# Designing an antibody Fv against a DUF433 domain-containing protein

The target is a DUF433 domain-containing protein from Poribacteria bacterium: MKKSMNKVNKMPKRTYKRVNLGKYIVADPYICHGKPTFKGTRKMVHCLIEAFESGFSIDELVDEAELPRAAIVEAIELAAKAVKKYYSVPYPKPKPIEEVIKEEAASSGGVTAGDKG

The starting Fv, numbered sequentially along each chain: VH: DVQLQESGPSLVKPSQTLSLTCSVTGDLDEYDQFSWIRKFPGNRLEYMGYVKYDEGRSYNPSLKSRISITRDTSKNQYYLDLNSVTTEDTATYYCANMREFYWGQGTLVTVSA VL: DIVLTQSPATLSVTPGNSVSLSCRASQSPEDQLHWYQQKSHESPRLLIKYDLVQDSGIPSRFRGRGRGTRFRLSINSVETEDFGMYFCQQNGGRPYTFGGGTKLEIK

Co-folded model of the target and the binder:
């Protein structure tokens, strides 16, 4: 309910473009609903990745899916990039070295029991 | 999680219209597609058709003169209407999302005088 | 229509042995071939999606294989819970279709 009625009636205008994701992989809006696939096929990249969970080896996938080994390697590389891009969390930037030195000097020399009490 | 549940009459007389409802709960994809499938007493499955979020429809040609699949997205409900039924339409009817692989529990409909 | 022909219609097996079920398509379903198990009074249970991929939670003894128009479902070391009907199903061409099924039964 949260999206279907509004989506049908209020879809934003946008350009449906094919996006080249590598030598072997493409995301084409007219193939598999825009999910990444291996070029020239309807084999979805995420399904191939799931095949490792099903117990397939790379050699078995080369044979059964009729994909070059390099294509399978490219899919693994793309997945690794996606994990890094979408699941990394914000982290504090390292402090400038001058601030670190200043804070360390204050901590070492600033440990006083009599500081205002 | 998405759950599908069929409801409607379990007995329909010949020549009447069979009307079933599929009620959907859970998070729906904005590009949802919902199908009706039936299983005959001899364990044969028949794909009947679907309706999409944008009112697009596809029907099995063997049924296209008798079948209508519609939706009410405000209620998250999907409907099957099958006209002019005969005893050969006796089956267990399922609603399903064949893209995400969700199935209802099925409802047995008997067509009998 | 893409016609899916399953063979054999019935397959009798002693538990512990392995079997292979066949599904042949009249034309390629373009990598959109799925396998379901159905026991009496239950909804179809997805086993293998997109020719090869086990659905989540499916035992590893179920393996999908095949390409083009010839597909197989292998069940290694059949267990008593595996008896029932098996269907192939395609979404590659409209209308979507099911195979006629293979009944797996105890020998």
């Amino acid at each position: 309910m949260k999206k279907s009625m509004n989506k049908v009636n209020k879809m934003p205008k946008r350009t449906y473009k094919r996006v080249n994701l590598g030598k072997y992989i493409v995301a084409d809006p007219y193939i598999c609903h825009g999910k990444p696939t291996f070029k020239g096929t309807r084999k979805m990249v995420h399904c191939l990745i799931e095949a490792f969970e099903s117990g397939f080896s790379i050699d078995e996938l080369v044979d059964e899916a009729e994909l070059p080994r390099a294509a399978i390697v490219e899919a693994i590389e793309l997945a690794a990039k996606a994990v890094k891009k979408y699941y990394s969390v914000p982290y504090p930037k390292p402090k400038p070295i001058e601030e670190v030195i200043k804070e360390e000097a204050a901590s070492s020399g600033g440990v006083t029991a009599g500081d205002k009490g | 999680d998405v759950q599908l549940q069929e409801s409607g009459p379990s007995l329909v007389k010949p020549s009447q219209t069979l009307s079933l409802t599929c009620s959907v709960t859970g998070d729906l994809d904005e590009y949802d597609q919902f199908s009706w499938i039936r299983k005959f007493p001899g364990n044969r499955l028949e794909y009947m058709g679907y309706v999409k979020y944008d009112e697009g429809r596809s029907y099995n040609p063997s049924l296209k003169s008798r079948i209508s699949i519609t939706r009410d997205t405000s209620k998250n409900q999907y409907y099957l209407d099958l006209n002019s039924v005969t005893t050969e339409d006796t089956a267990t009817y399922y609603c399903a999302n064949m893209r995400e692989f969700y199935w209802g529990q099925g409802t047995l409909v008997t067509v009998s005088a | 229509d893409i016609v899916l022909t399953q063979s054999p219609a019935t397959l009798s097996v002693t538990p512990g042995n392995s079997v292979s079920l066949s599904c042949r398509a009249s034309q390629s379903p373009e990598d959109q071939l799925h396998w379901y198990q159905q026991k009496s009074h239950e909804s179809p249970r997805l086993l293998i999606k997109y020719d090869l991929v086990q659905d989540s939670g499916i035992p590893s003894r179920f393996r999908g294989r095949g390409r083009g128009t010839r597909f197989r479902l292998s069940i290694n070391s059949v267990e008593t819970e595996d008896f029932g009907m098996y269907f192939c199903q395609q979404n590659g061409g409209r209308p979507y279709t099911f195979g006629g099924g293979t009944k797996l039964e105890i020998k």

All structures and binding effects here are model predictions, and experiments might show otherwise.

## The light-chain framework and CDR-L3

Is light-chain K49R worth making? Probably, as a gain in binding is predicted. Lysine and arginine both form a salt bridge from this framework position to target Glu50, but arginine's broader charged group may meet the acid better. Elsewhere, light-chain Gly66 gains a backbone hydrogen bond to target Glu64 and light-chain Arg67 a salt bridge to target Asp63, while light-chain Asp31 loses its hydrogen bond to target Arg42. This candidate becomes the incumbent, the design on which further mutations are made.

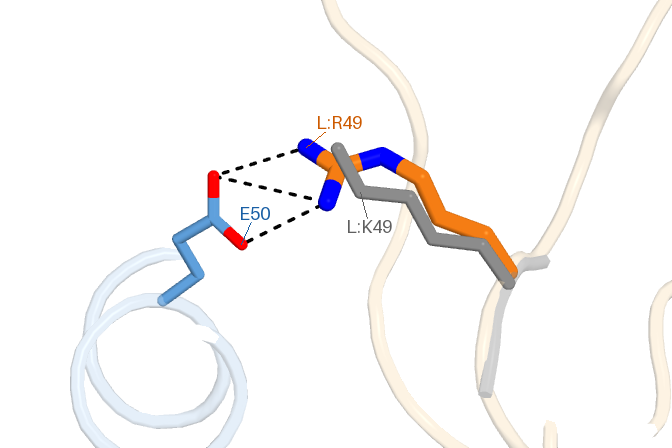
Light-chain K49R beside target Glu50, with the old side chain gray, the new one orange and the target blue. Here and below, any dashes link polar atoms that lie close in one sampled model; the text counts only contacts that most of the models share.

Can light-chain N91G be regarded as beneficial? No, it is predicted to be inconsequential. This CDR-L3 position only grazes target Arg42 with either residue, so the asparagine probably contributes little. The incumbent stays.

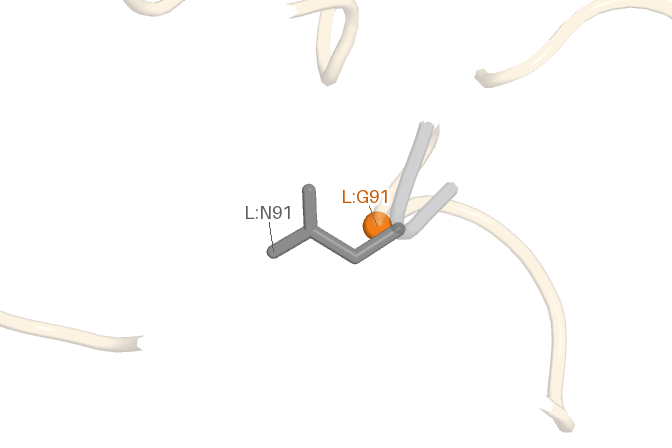
Light-chain N91G, with no target residue near enough to draw.

## CDR-L1, CDR-L2 and CDR-H3

What do heavy-chain R99N and light-chain R49L, L52D and V53P do to complex formation? It is predicted to be strongly disfavoured, and the incumbent stands. No reliable pose emerges, leaving only the old contacts as clues. Heavy-chain Arg99 rests on target His33, and light-chain Arg49 pairs with target Glu50. Light-chain Leu52 lies against target Phe56 and Glu64, and light-chain Val53 against target Cys47, Glu50 and Ala51. Losing the salt bridge, placing an acid beside another acid or constraining CDR-L2 with proline could each hurt.

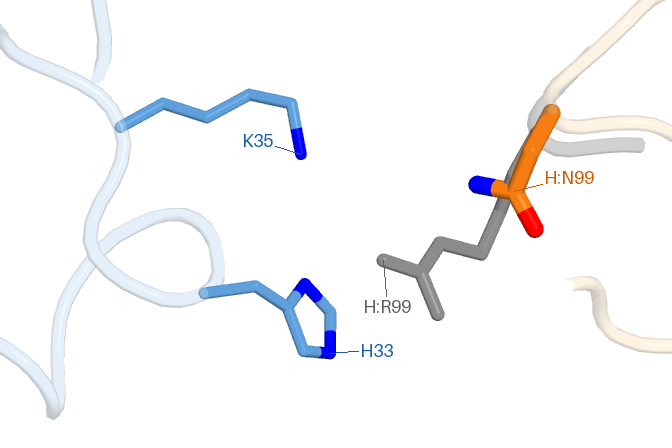
Heavy-chain R99N laid onto the earlier pose, with target His33 and Lys35.

Would light-chain D31N be worthwhile? Not for binding, where little change is expected. Asparagine in CDR-L1 still leans on target Lys43 but gives up the salt bridge, suggesting that this charge pair is dispensable. Light-chain Gln32 also leaves target Arg42, and light-chain Arg65 loses its salt bridge to target Glu64. The incumbent is unchanged.

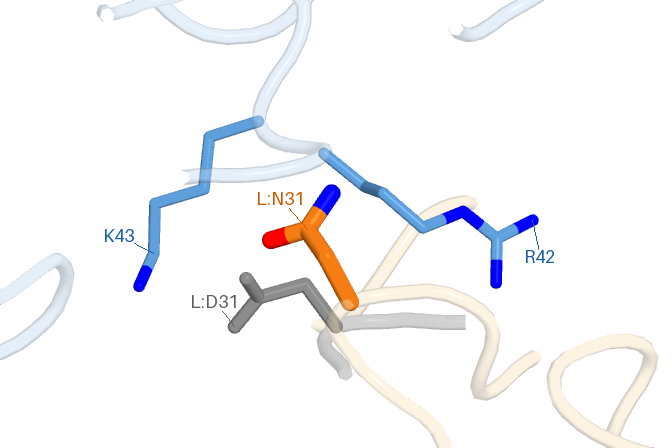
Light-chain D31N with target Arg42 and Lys43.

Does heavy-chain R99Y with light-chain D31G, Y50H and V53I help engage the target? No, the set is predicted to be detrimental and is dropped. The candidate cannot be placed with confidence. In the incumbent, light-chain Tyr50 covers target Met44 and Cys47, and a smaller, more polar histidine may suit those sulfur-containing side chains less well. The other mutations also alter contacting residues, so the cause remains open.

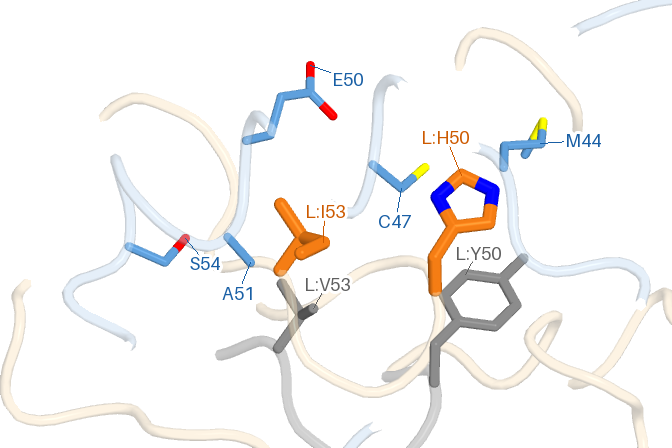
Light-chain V53I and Y50H with target Met44, Cys47, Glu50, Ala51 and Ser54.

How does light-chain Q54R affect complex formation? The complex is predicted to be favoured. Like glutamine, arginine at this CDR-L2 position touches target Ser54 and hydrogen-bonds to it through its own backbone. It also adds a hydrogen bond to the serine's backbone, which may secure the loop against the target helix. Light-chain Arg54 is carried forward.

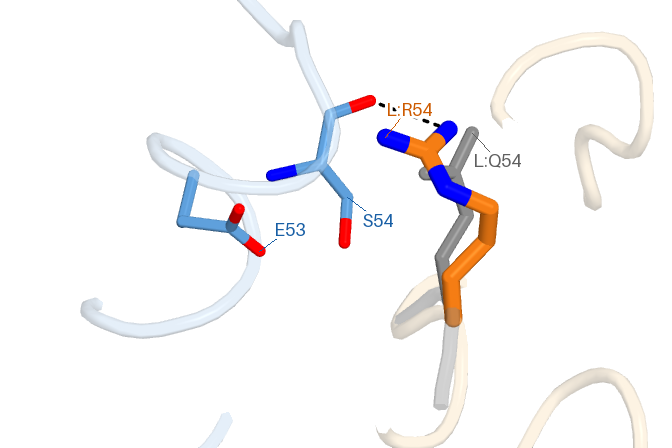
Light-chain Q54R with target Glu53 and Ser54.

Are light-chain E30S, D31N, Q32E and G92W worth making together? Probably, since stronger binding is predicted. The pose shifts, and the salt bridge to target Arg42 passes from light-chain position 30 to the new Glu32. Light-chain Trp92 keeps glycine's backbone hydrogen bond to that arginine and also lies against it. An acid plus an aromatic ring plausibly suits arginine's flat, charged end, although neither mutation is tested alone. Light-chain Asn31 still touches target Lys43, heavy-chain Tyr31 reaches target His33, and light-chain Arg67 stops packing against target Glu66. All four mutations enter the incumbent.

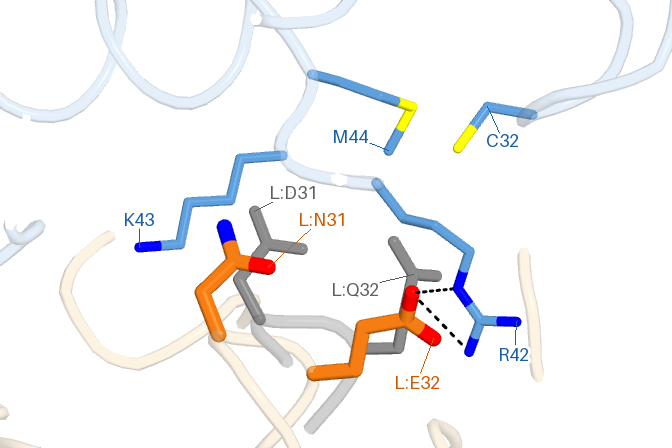
Light-chain D31N and Q32E with target Cys32, Arg42, Lys43 and Met44.

## The heavy-chain loops alongside CDR-L1 and CDR-L2

Can heavy-chain L28F, Y31F and R99K with light-chain L52I be considered beneficial? No, they are predicted to be highly detrimental. The pose moves and none of the mutated heavy-chain residues holds a stable contact, so position 31 loses target His33. Light-chain Ile52 keeps target Phe56 but trades Glu64 for Ala51, perhaps because isoleucine branches closer to the backbone. Either chain could be responsible, and the incumbent remains.

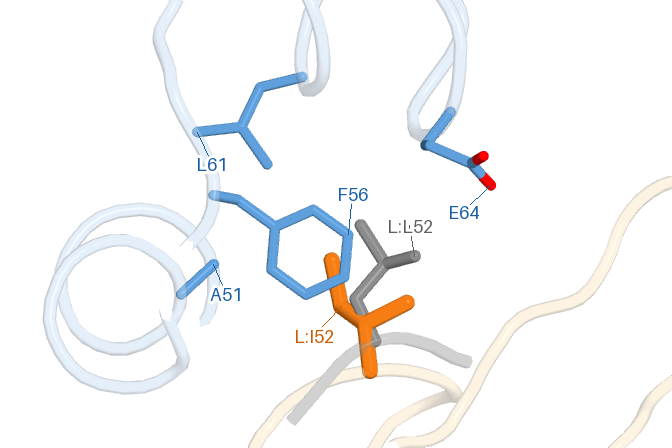
Light-chain L52I with target Ala51, Phe56, Leu61 and Glu64.

What follows from heavy-chain Y31R with light-chain S30K, L52I and R54K? Complex formation is predicted to be strongly disfavoured, so none is kept. Without a dependable pose, explanations are tentative. Light-chain Lys30 would bring positive charge near target Lys43, and heavy-chain Arg31 removes a ring from beside target His33. The CDR-L2 mutations may disturb contacts with target Ser54, Phe56 and Glu64.

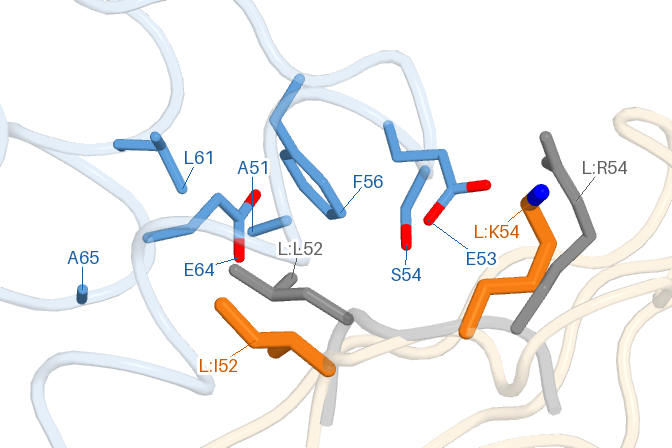
Light-chain L52I and R54K with target residues including Ser54, Phe56 and Glu64.

Is it worth combining heavy-chain L28Y and Y53L with light-chain N31T and V53I? Probably not, as binding is predicted to fall sharply. The heavy-chain positions lose only glancing contacts with target Lys2 and His33, and light-chain Thr31 still meets target Lys43. Light-chain Ile53 keeps target Glu50 but exchanges Ala51 for Cys47, while light-chain Arg63 loses its hydrogen bond to the backbone of target Gly55. Isoleucine may crowd this surface, though such modest changes do not fully explain the drop. The candidate is discarded.

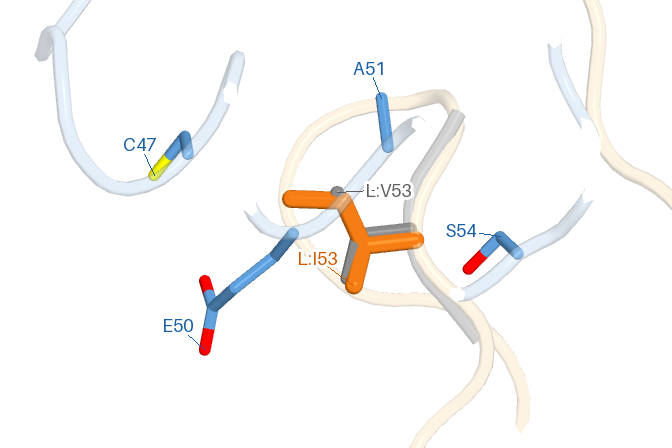
Light-chain V53I with target Cys47, Glu50, Ala51 and Ser54.

Does engagement benefit from heavy-chain R57T with light-chain E32D, V53A and D55G? No, a large loss is predicted, and the incumbent holds. Light-chain Asp32 loses the salt bridge to target Arg42, possibly for lack of reach, and the smaller light-chain Ala53 loses target Ala51. The other two positions make no lasting contact before or after. The pose also shifts, and contacts with target His33, Gly55 and Glu60 break, so the damage may be shared.

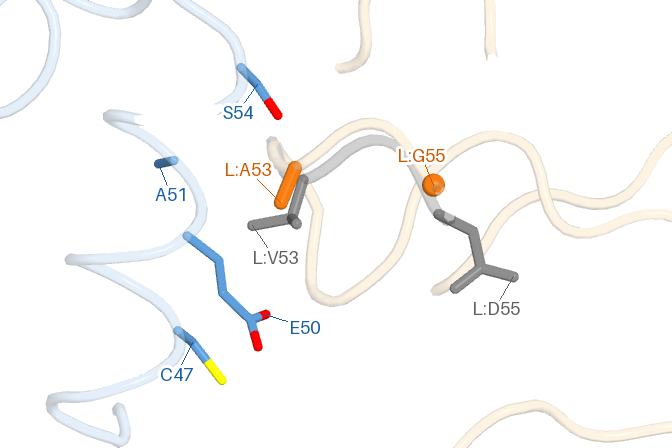
Light-chain V53A and D55G with target Cys47, Glu50, Ala51 and Ser54.

What does heavy-chain E55G do to complex formation? It is predicted to leave it essentially unaffected. Neither residue at this CDR-H2 position steadily touches the target, and the incumbent keeps its glutamate.

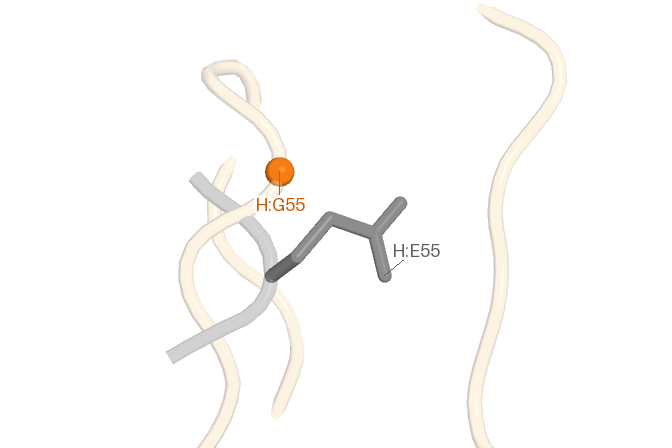
Heavy-chain E55G, with no target residue near enough to draw.

Would heavy-chain E30V with light-chain N31H, L52G and V53M be worthwhile? Probably not, since much weaker binding is expected. No trustworthy pose is found. Glycine removes the light-chain side chain that meets target Phe56 and Glu64, and methionine may be too long beside target Glu50 and Ala51. The first two mutations, near target Met5 and Lys43 respectively, could also contribute. None is retained.

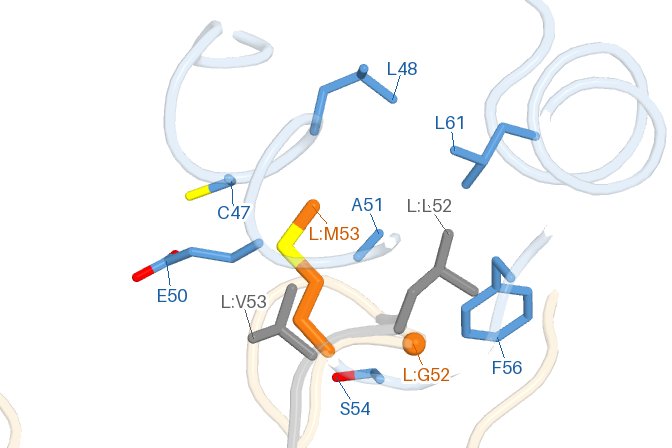
Light-chain V53M and L52G laid onto the earlier pose, with target residues including Glu50, Ala51 and Phe56.

## The light-chain loops around target Arg42 and Met44

Can heavy-chain E55G with light-chain P29V, R94E and Y96V be regarded as beneficial? Yes, the set is predicted to improve engagement and becomes the incumbent. None of the new residues steadily touches the target. Light-chain Arg94 in CDR-L3 sits near target Arg42, so replacing it may relieve repulsion, but no candidate isolates that effect. Meanwhile, light-chain Arg67 regains target Glu66, light-chain Asn31 leaves target Lys43, and light-chain Asp51 approaches the similarly charged target Glu64.

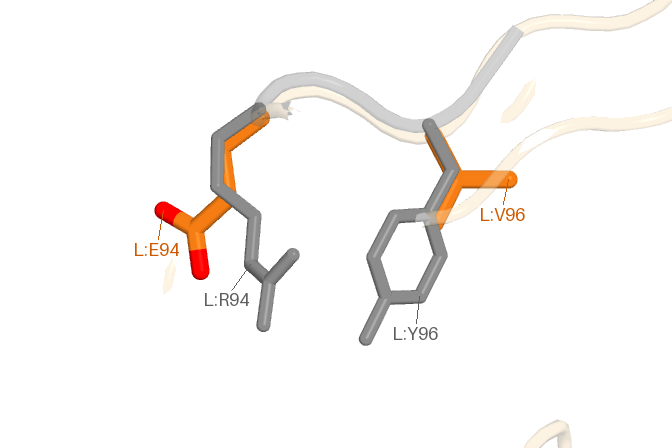
Light-chain R94E and Y96V, with no target residue near enough to draw.

How does complex formation respond to light-chain Y50I? It is predicted to be strongly disfavoured, so tyrosine stays. The candidate has no reliable pose, and here a single mutation is responsible. The broad CDR-L2 ring probably covers target Met44 and Cys47 in a way that branched isoleucine cannot, despite being hydrophobic.

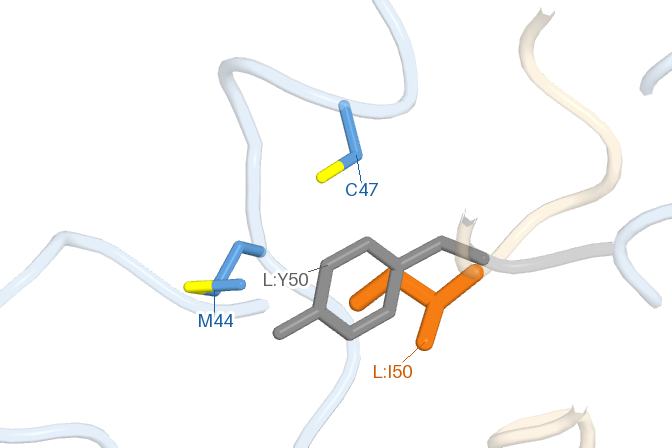
Light-chain Y50I laid onto the earlier pose, with target Met44 and Cys47.

## The whole interface

The best design carries heavy-chain E55G and light-chain P29V, E30S, D31N, Q32E, K49R, Q54R, G92W, R94E and Y96V. It is predicted to bind far better than the start, with a confidently modelled interface.

Its sequence: VH: DVQLQESGPSLVKPSQTLSLTCSVTGDLDEYDQFSWIRKFPGNRLEYMGYVKYDGGRSYNPSLKSRISITRDTSKNQYYLDLNSVTTEDTATYYCANMREFYWGQGTLVTVSA VL: DIVLTQSPATLSVTPGNSVSLSCRASQSVSNELHWYQQKSHESPRLLIRYDLVRDSGIPSRFRGRGRGTRFRLSINSVETEDFGMYFCQQNWGEPVTFGGGTKLEIK

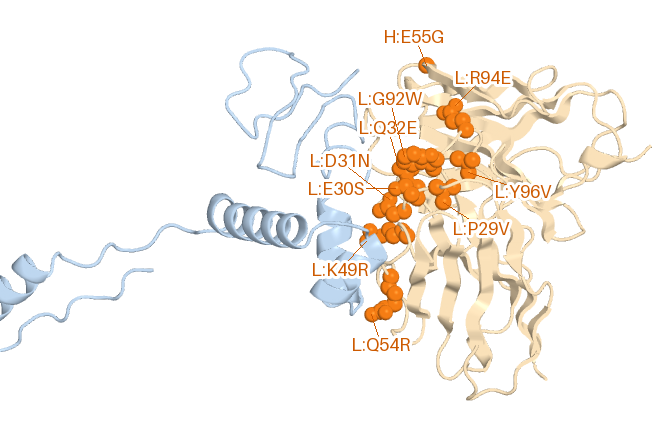
The final complex, with the target pale blue, the binder pale orange and side chains that differ from the start as orange spheres.

The predictions favour an interface carried mainly by the light chain. In CDR-L2, they favour aromatic Tyr50 against target Met44 and Cys47, aliphatic Leu52 against target Phe56, compact Val53 against target Ala51, and Arg54 hydrogen-bonding to target Ser54.

Around this patch, they favour complementary charge. Light-chain Arg49, Arg63, Arg65 and Arg67 meet the target's acidic Glu50, Glu60, Asp63 and Glu64. Target Arg42 appears best served by light-chain Glu32 and Trp92, with no competing positive charge nearby. Heavy-chain Tyr31 and Arg99 add packing against target His33.

The clearest thing to avoid is trading the ring of light-chain Tyr50 for a branched side chain. Every candidate altering light-chain Leu52 or Val53 is also predicted to bind worse, even with conservative replacements, though always alongside other mutations.